Mutational analysis of a minibinder against a Dickeya DUF1496 protein

The target is a DUF1496 domain-containing protein from Dickeya.

Target sequence: MKIRAMVWWILILFPAVTWADYRECNIANGQVISCGPWFQGSAPILQNGEYRKCTIANGRVTFCATWYQGSTVVLKEGAYRECNIANGRVTFCGKWYQGKAVVNTLN

Starting minibinder: DKRRRLERFFDEMEAEVRRQRRAGAGSEADAEALRGRFESAFVDFLEEVFIKPGLSDPAARAVSDAEWMREIQEFVTLFKAKLRELEEELLAAQ

Structure prediction before any mutation:
Amino acid sequence: MKIRAMVWWILILFPAVTWADYRECNIANGQVISCGPWFQGSAPILQNGEYRKCTIANGRVTFCATWYQGSTVVLKEGAYRECNIANGRVTFCGKWYQGKAVVNTLN
Amino acid sequence: DKRRRLERFFDEMEAEVRRQRRAGAGSEADAEALRGRFESAFVDFLEEVFIKPGLSDPAARAVSDAEWMREIQEFVTLFKAKLRELEEELLAAQ
């Protein structure tokens, strides 16, 4: 009887559903220090390894367009930085970010 | 009113596909470029029709947040179906 296999199956049936909860947050020296209510609007969001401009309603992504071109705030090596994005992919990141940014607080 | 605005948005997409066909477009690269343009325009549409009115006047949203979110998802589903239809039409033009 393989009781250990049944325990593994039960853990799979309780998935930790990773839901998005996007909010506008204040960032100091690359670290989130406070967040506001659910974000409403559009922002560049990482989707399946690529940044896309997405509509966000009540903190949740509702639709994403094609590859994003421009700059956005990216969590890299434990700190938020402003990075350049080309065809949805990060190309270069600058110093620790200071300011407001759209952040997935369940991340 | 939101449905009527969506219908006008679809009419503009159809008109643009007709313009692209008259200009000789019909390659896979042409379809991909058009998809990107329409998707970007649809992000703007959702912001103008659903997001901005709710920020300016919370009472302008639907009866409940759940209904508001459901309506957005319905519009997304309709847009994706329309986009697929128009992409197929462009590629079939030869």

All structures and changes in binding described here are computed predictions, not measurements.

The first candidate carries F42V+L46F in binder helix 2, where F42 rests on target F63 and L46 on target T55 and F63. It scores below the starting design, which remains the template. Both new residues keep those partners, but binder E47, I51 and F79 lose contacts, suggesting that the redistributed bulk disturbs the surrounding fit.

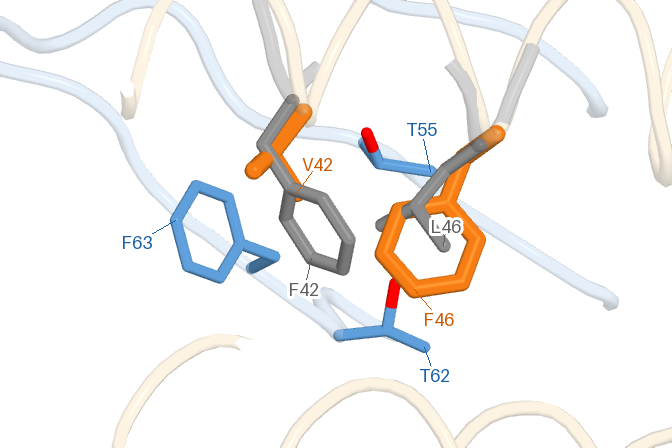
F42V+L46F beside target T55, T62 and F63, with old side chains gray, new ones orange and target residues blue. Only one of the repeated predictions is pictured each time, with dashes for its possible hydrogen bonds; some don't hold up in repeat predictions, and the text doesn't count them.

E47D+K80E alters a glutamate hydrogen-bonded to target S42 and a lysine lying against target F63. Predicted affinity is lower. D47 only grazes target G41, and E80 hardly reaches F63, so the shorter side chains probably cannot span the same gaps.

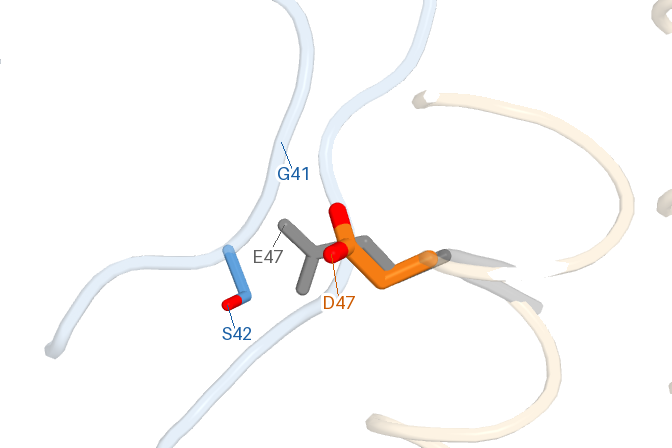
E47D near target G41 and S42.

In L55W+M69L, the original leucine contacts target Q40, and the methionine target A57 and N58. The pair is predicted to diminish binding. W55 makes little contact with Q40, while L69 retains only A57, perhaps because branched leucine lacks methionine's reach.

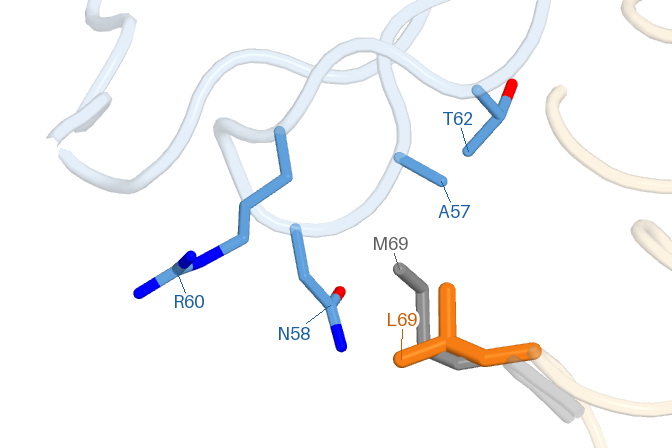
M69L with target A57, N58, R60 and T62.

E28R+V76I changes a glutamate with no stable target contact and a helix 4 valine touching target F63. It is predicted to be tolerated, with little net change, and is not carried forward. I76 adds target T62 and binder D44 forms a salt bridge with target K53, but binder M69 leaves target N58, possibly offsetting these gains.

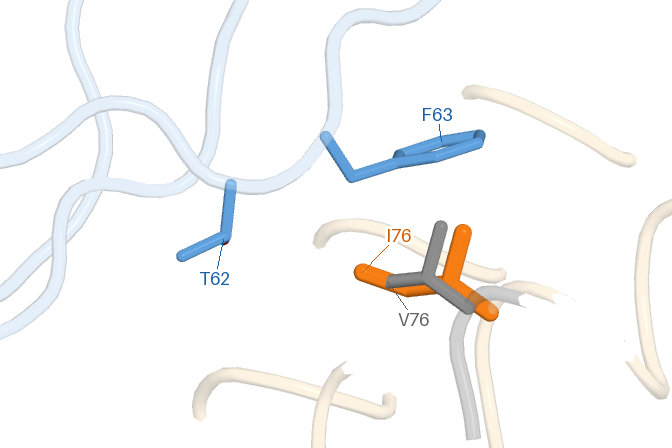
V76I beside target T62 and F63.

G36S+L46R replaces a glycine that skims target T66 and the leucine on target T55 and F63. By the model, this candidate is far less likely to bind. No reliable bound structure emerges, plausibly because arginine brings a charge into a site suited to nonpolar packing.

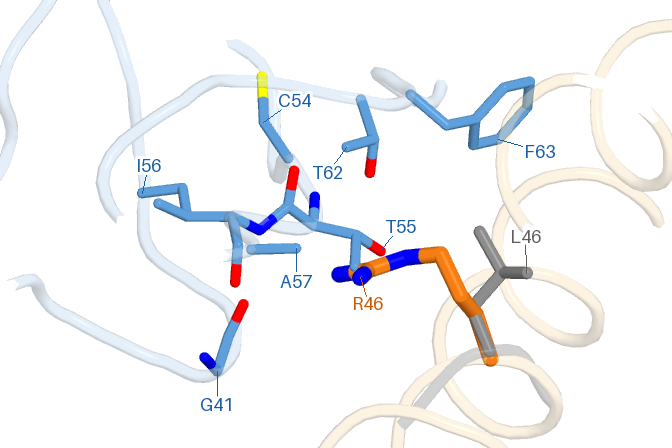
L46R, overlaid on the template's pose, among target G41, C54, T55, I56, A57, T62 and F63.

I51V+V76I shortens the isoleucine spanning target Q40, T55 and A57 and again enlarges the valine on target F63. The combination is predicted to be damaging. The earlier V76I contact changes recur and binder V43 gains target T55, but V51 holds only Q40. Since V76I was tolerated in another pairing, the methyl group lost at position 51 is the likelier cause.

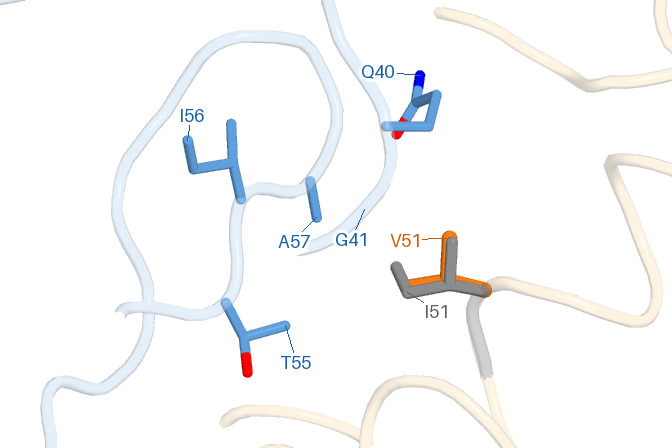
I51V with target Q40, G41, T55, I56 and A57.

E32R+S40E mutates two helix 2 residues: E32 has no lasting target contact, and S40 lightly brushes target A65 and T66. Predicted affinity is higher, and the candidate becomes the template. The contacts are essentially unchanged and do not explain the gain; altered electrostatics or helix stability may contribute.

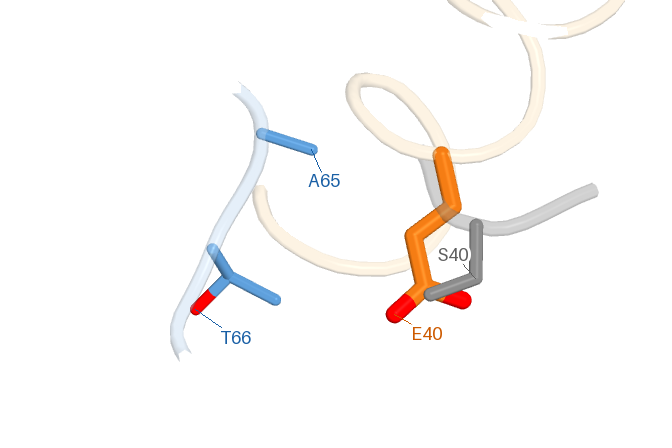
S40E near target A65 and T66.

G54R+F75H changes two binder residues that lack steady contact with the target. It scores about level with the template and is not adopted. Neither new residue engages the target. Binder R61 and M69 lose their contacts with target N58, apparently at little cost.

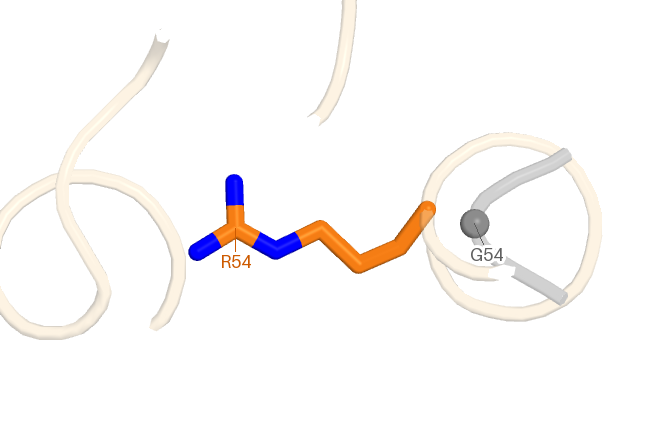
G54R, with no target residue near enough to draw.

I51D+D65H replaces the isoleucine on target Q40, T55 and A57 and an aspartate just within reach of target N58. It is predicted to diminish binding sharply. The binder cannot be placed with confidence, and a likely reason is the cost of desolvating a carboxylate where isoleucine had packed.

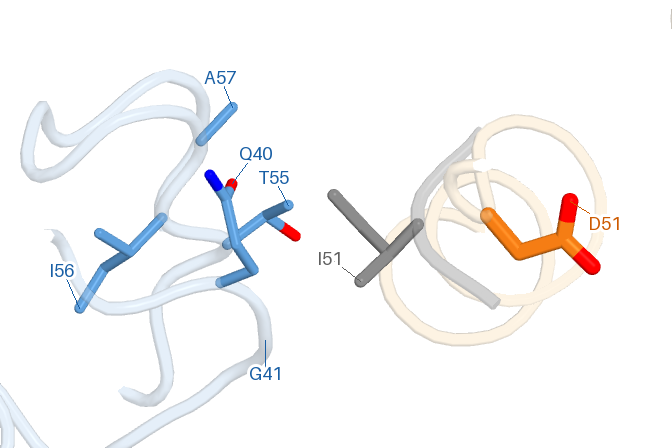
I51D, overlaid on the template's pose, beside target Q40, G41, T55, I56 and A57.

G54R+W68Y combines mutation of the noncontacting glycine with replacement of the helix 4 tryptophan on target A57 and N58. The pair is predicted to be advantageous, and both mutations enter the template. Y68 preserves that packing and adds a hydrogen bond to target Q40, while binder D65 replaces R61 as the hydrogen-bond partner of target N58. R54 still makes no steady contact, so the tyrosine hydroxyl is a plausible explanation, although W68Y is not tested alone.

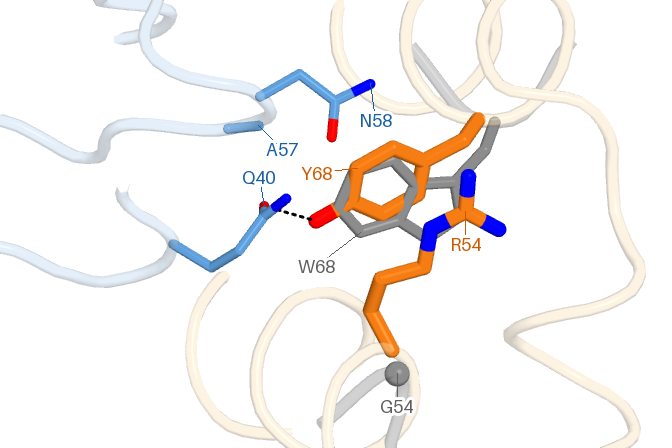
G54R+W68Y with target Q40, A57 and N58.

Y68L+V76I exchanges that tyrosine, which engages target Q40, A57 and N58, along with the valine on target F63. The candidate scores far below the template. L68 loses the hydrogen bond and scarcely meets A57 and N58. I76 again reaches target T62 and helix 2 gains contacts, but these apparently cannot replace the aromatic side chain and the packing lost at binder E40, M69 and K80.

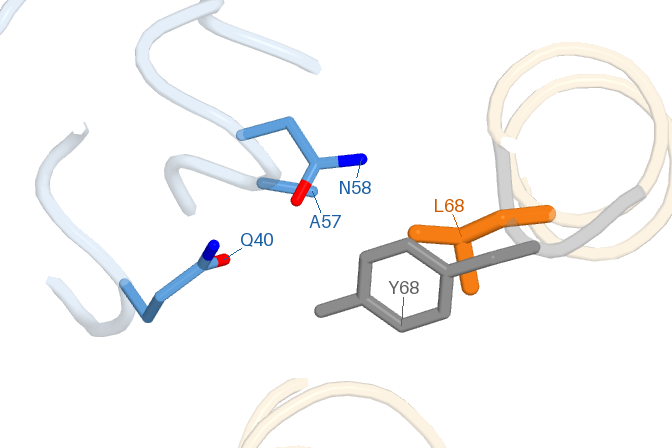
Y68L beside target Q40, A57 and N58.

In E39K+F79Y, the original glutamate lies against target F63 and A65 and hydrogen-bonds to the backbone of target T66, while the phenylalanine touches F63. Predicted affinity is lower. Both replacements keep their packing, but the hydrogen bond disappears, probably because lysine cannot accept one from a backbone amide. Binder K80 also loses F63, and binder E40 shifts from T66 to A65.

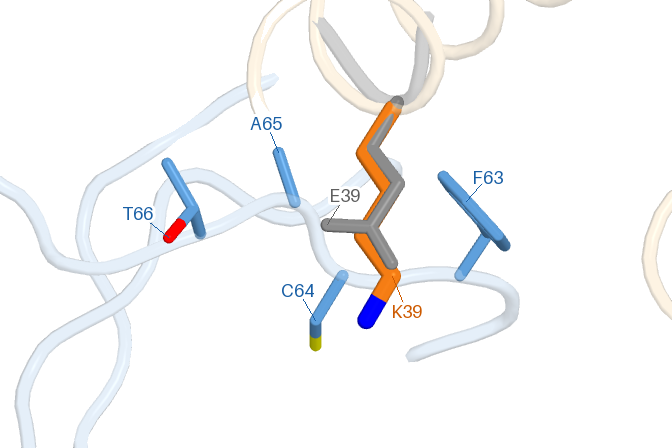
E39K with target F63, C64, A65 and T66.

F42V+L46Q changes the phenylalanine on target F63 and the leucine on target T55 and F63. The model rates this candidate less likely to bind. Q46 hydrogen-bonds to target T55 and T62, and V42 still meets F63, but binder Q46 and F79 do not. The new polar bonds seem a poor exchange for nonpolar cover of that ring.

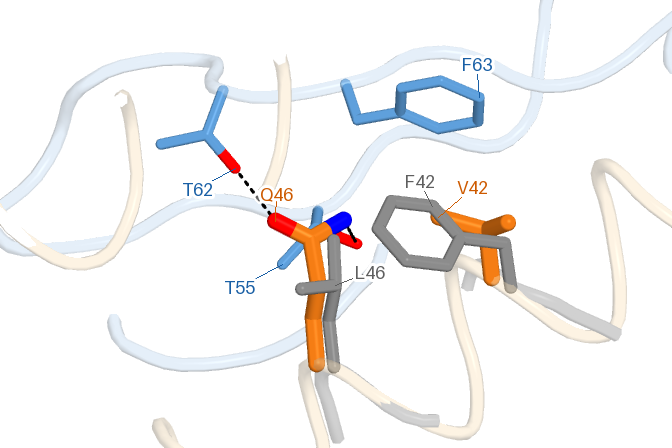
F42V+L46Q near target T55, T62 and F63.

L46Y+V76M enlarges two binder residues bordering target F63, of which L46 also touches target T55. It is predicted to be severely damaging. There is no dependable pose from which to read contacts, though crowding around F63 is a reasonable guess.

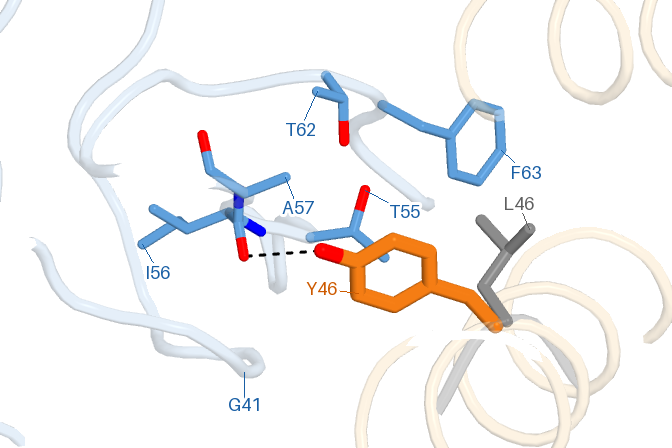
L46Y among target G41, T55, I56, A57, T62 and F63.

L55F+Y68F alters the leucine against target Q40 and the tyrosine that bonds to Q40 and covers target A57 and N58. It scores below the template. Both phenylalanines maintain the packing, and only the hydrogen bond is lost, which supports a role for the tyrosine hydroxyl.

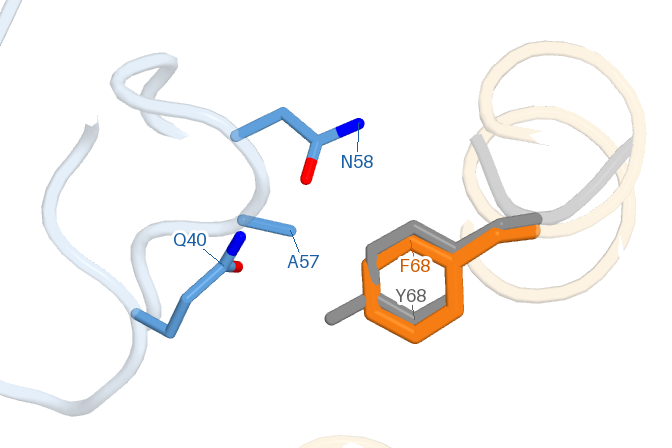
Y68F beside target Q40, A57 and N58.

E39W+Q73G replaces the glutamate engaging target F63, A65 and T66 and a glutamine in marginal contact with target T62. Predicted affinity is much lower, and the model finds no convincing complex. Tryptophan cannot reproduce the carboxylate's hydrogen bonding, and glycine may destabilize helix 4.

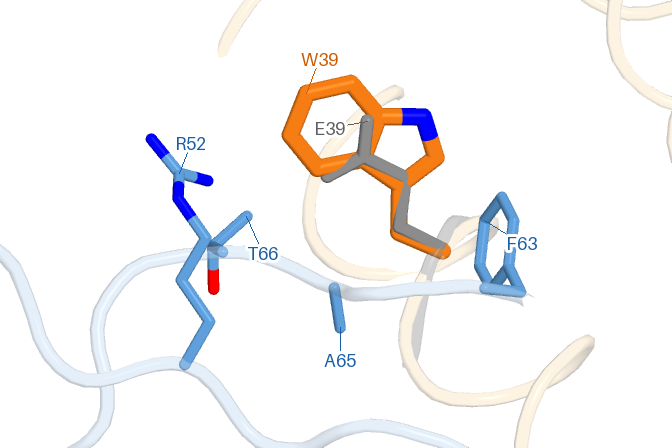
E39W with target R52, F63, A65 and T66.

L46R+F79Y mutates the leucine on target T55 and F63 together with the helix 4 phenylalanine on F63. This is predicted to diminish binding greatly. As with the earlier L46R candidate, the binding mode is unresolved. F79Y kept its packing in another pairing, which points toward the arginine.

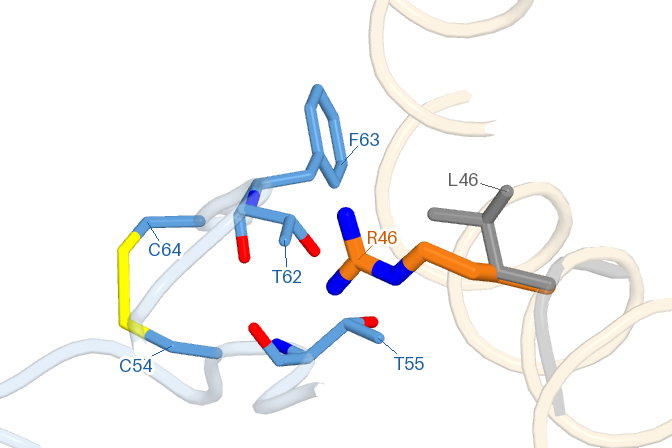
L46R, overlaid on the template's pose, near target C54, T55, T62, F63 and C64.

Y68E+Q73L substitutes the tyrosine on target Q40, A57 and N58 and the glutamine grazing target T62. By the model, binding is much less likely. Binder L73 and M69 now lie against T62, but E68 makes no stable contact, suggesting that extra packing there cannot make up for the tyrosine.

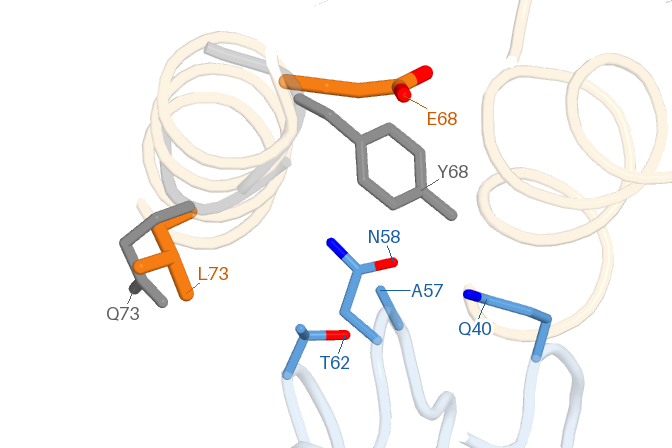
Y68E+Q73L with target Q40, A57, N58 and T62.

F42Q+E47Q changes the phenylalanine on target F63 and a glutamate that, in this template, only brushes target G41 and S42. The candidate scores far below the template and yields no trustworthy pose. Loss of hydrophobic packing at position 42 is the more likely cause, though the mutations are not separated.

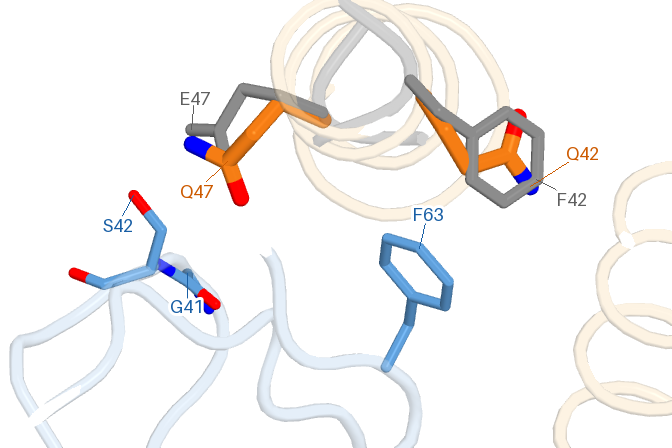
F42Q+E47Q beside target G41, S42 and F63.

The best design carries E32R+S40E+G54R+W68Y. It scores far above the starting design, and its interface is predicted with confidence.

Final sequence: DKRRRLERFFDEMEAEVRRQRRAGAGSEADARALRGRFEEAFVDFLEEVFIKPRLSDPAARAVSDAEYMREIQEFVTLFKAKLRELEEELLAAQ

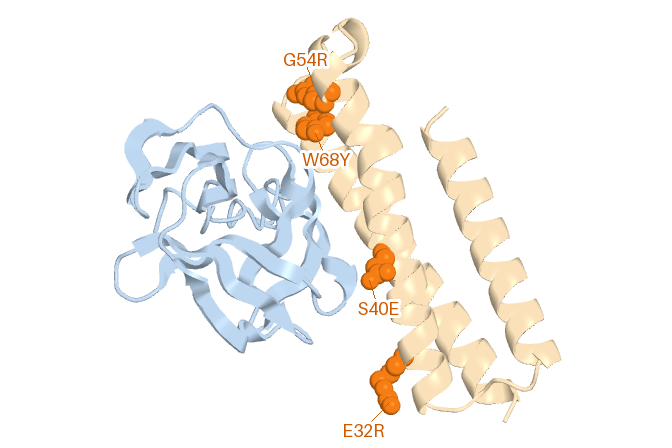
The final complex, with the target pale blue, the binder pale orange and side chains that differ from the start as orange spheres.

The predictions favor a binder that surrounds target F63 with closely fitted nonpolar surface, supplied by F42, V43 and L46 on helix 2 and by V76, F79 and probably the aliphatic stem of K80 on helix 4. Leucine is preferred at binder position 46, where every candidate with an aromatic, polar or charged replacement scores lower. Isoleucine suits position 51, bridging target Q40, T55 and A57, and is tolerated at position 76.

The favored polar groups pair hydrogen bonding with packing: binder E39 bonds to the target T66 backbone while lying on F63 and A65, and binder Y68 bonds to target Q40 while covering A57 and N58, with binder L55 and M69 alongside. Binder R32 and E40 are favored together, for reasons the contacts leave unclear. Because all mutations come in pairs, single-position preferences remain inferences, but the predictions argue against charge at binder positions 46 and 51, a smaller or polar residue at 42, and giving up glutamate at 39 or tyrosine at 68, even for new contacts elsewhere.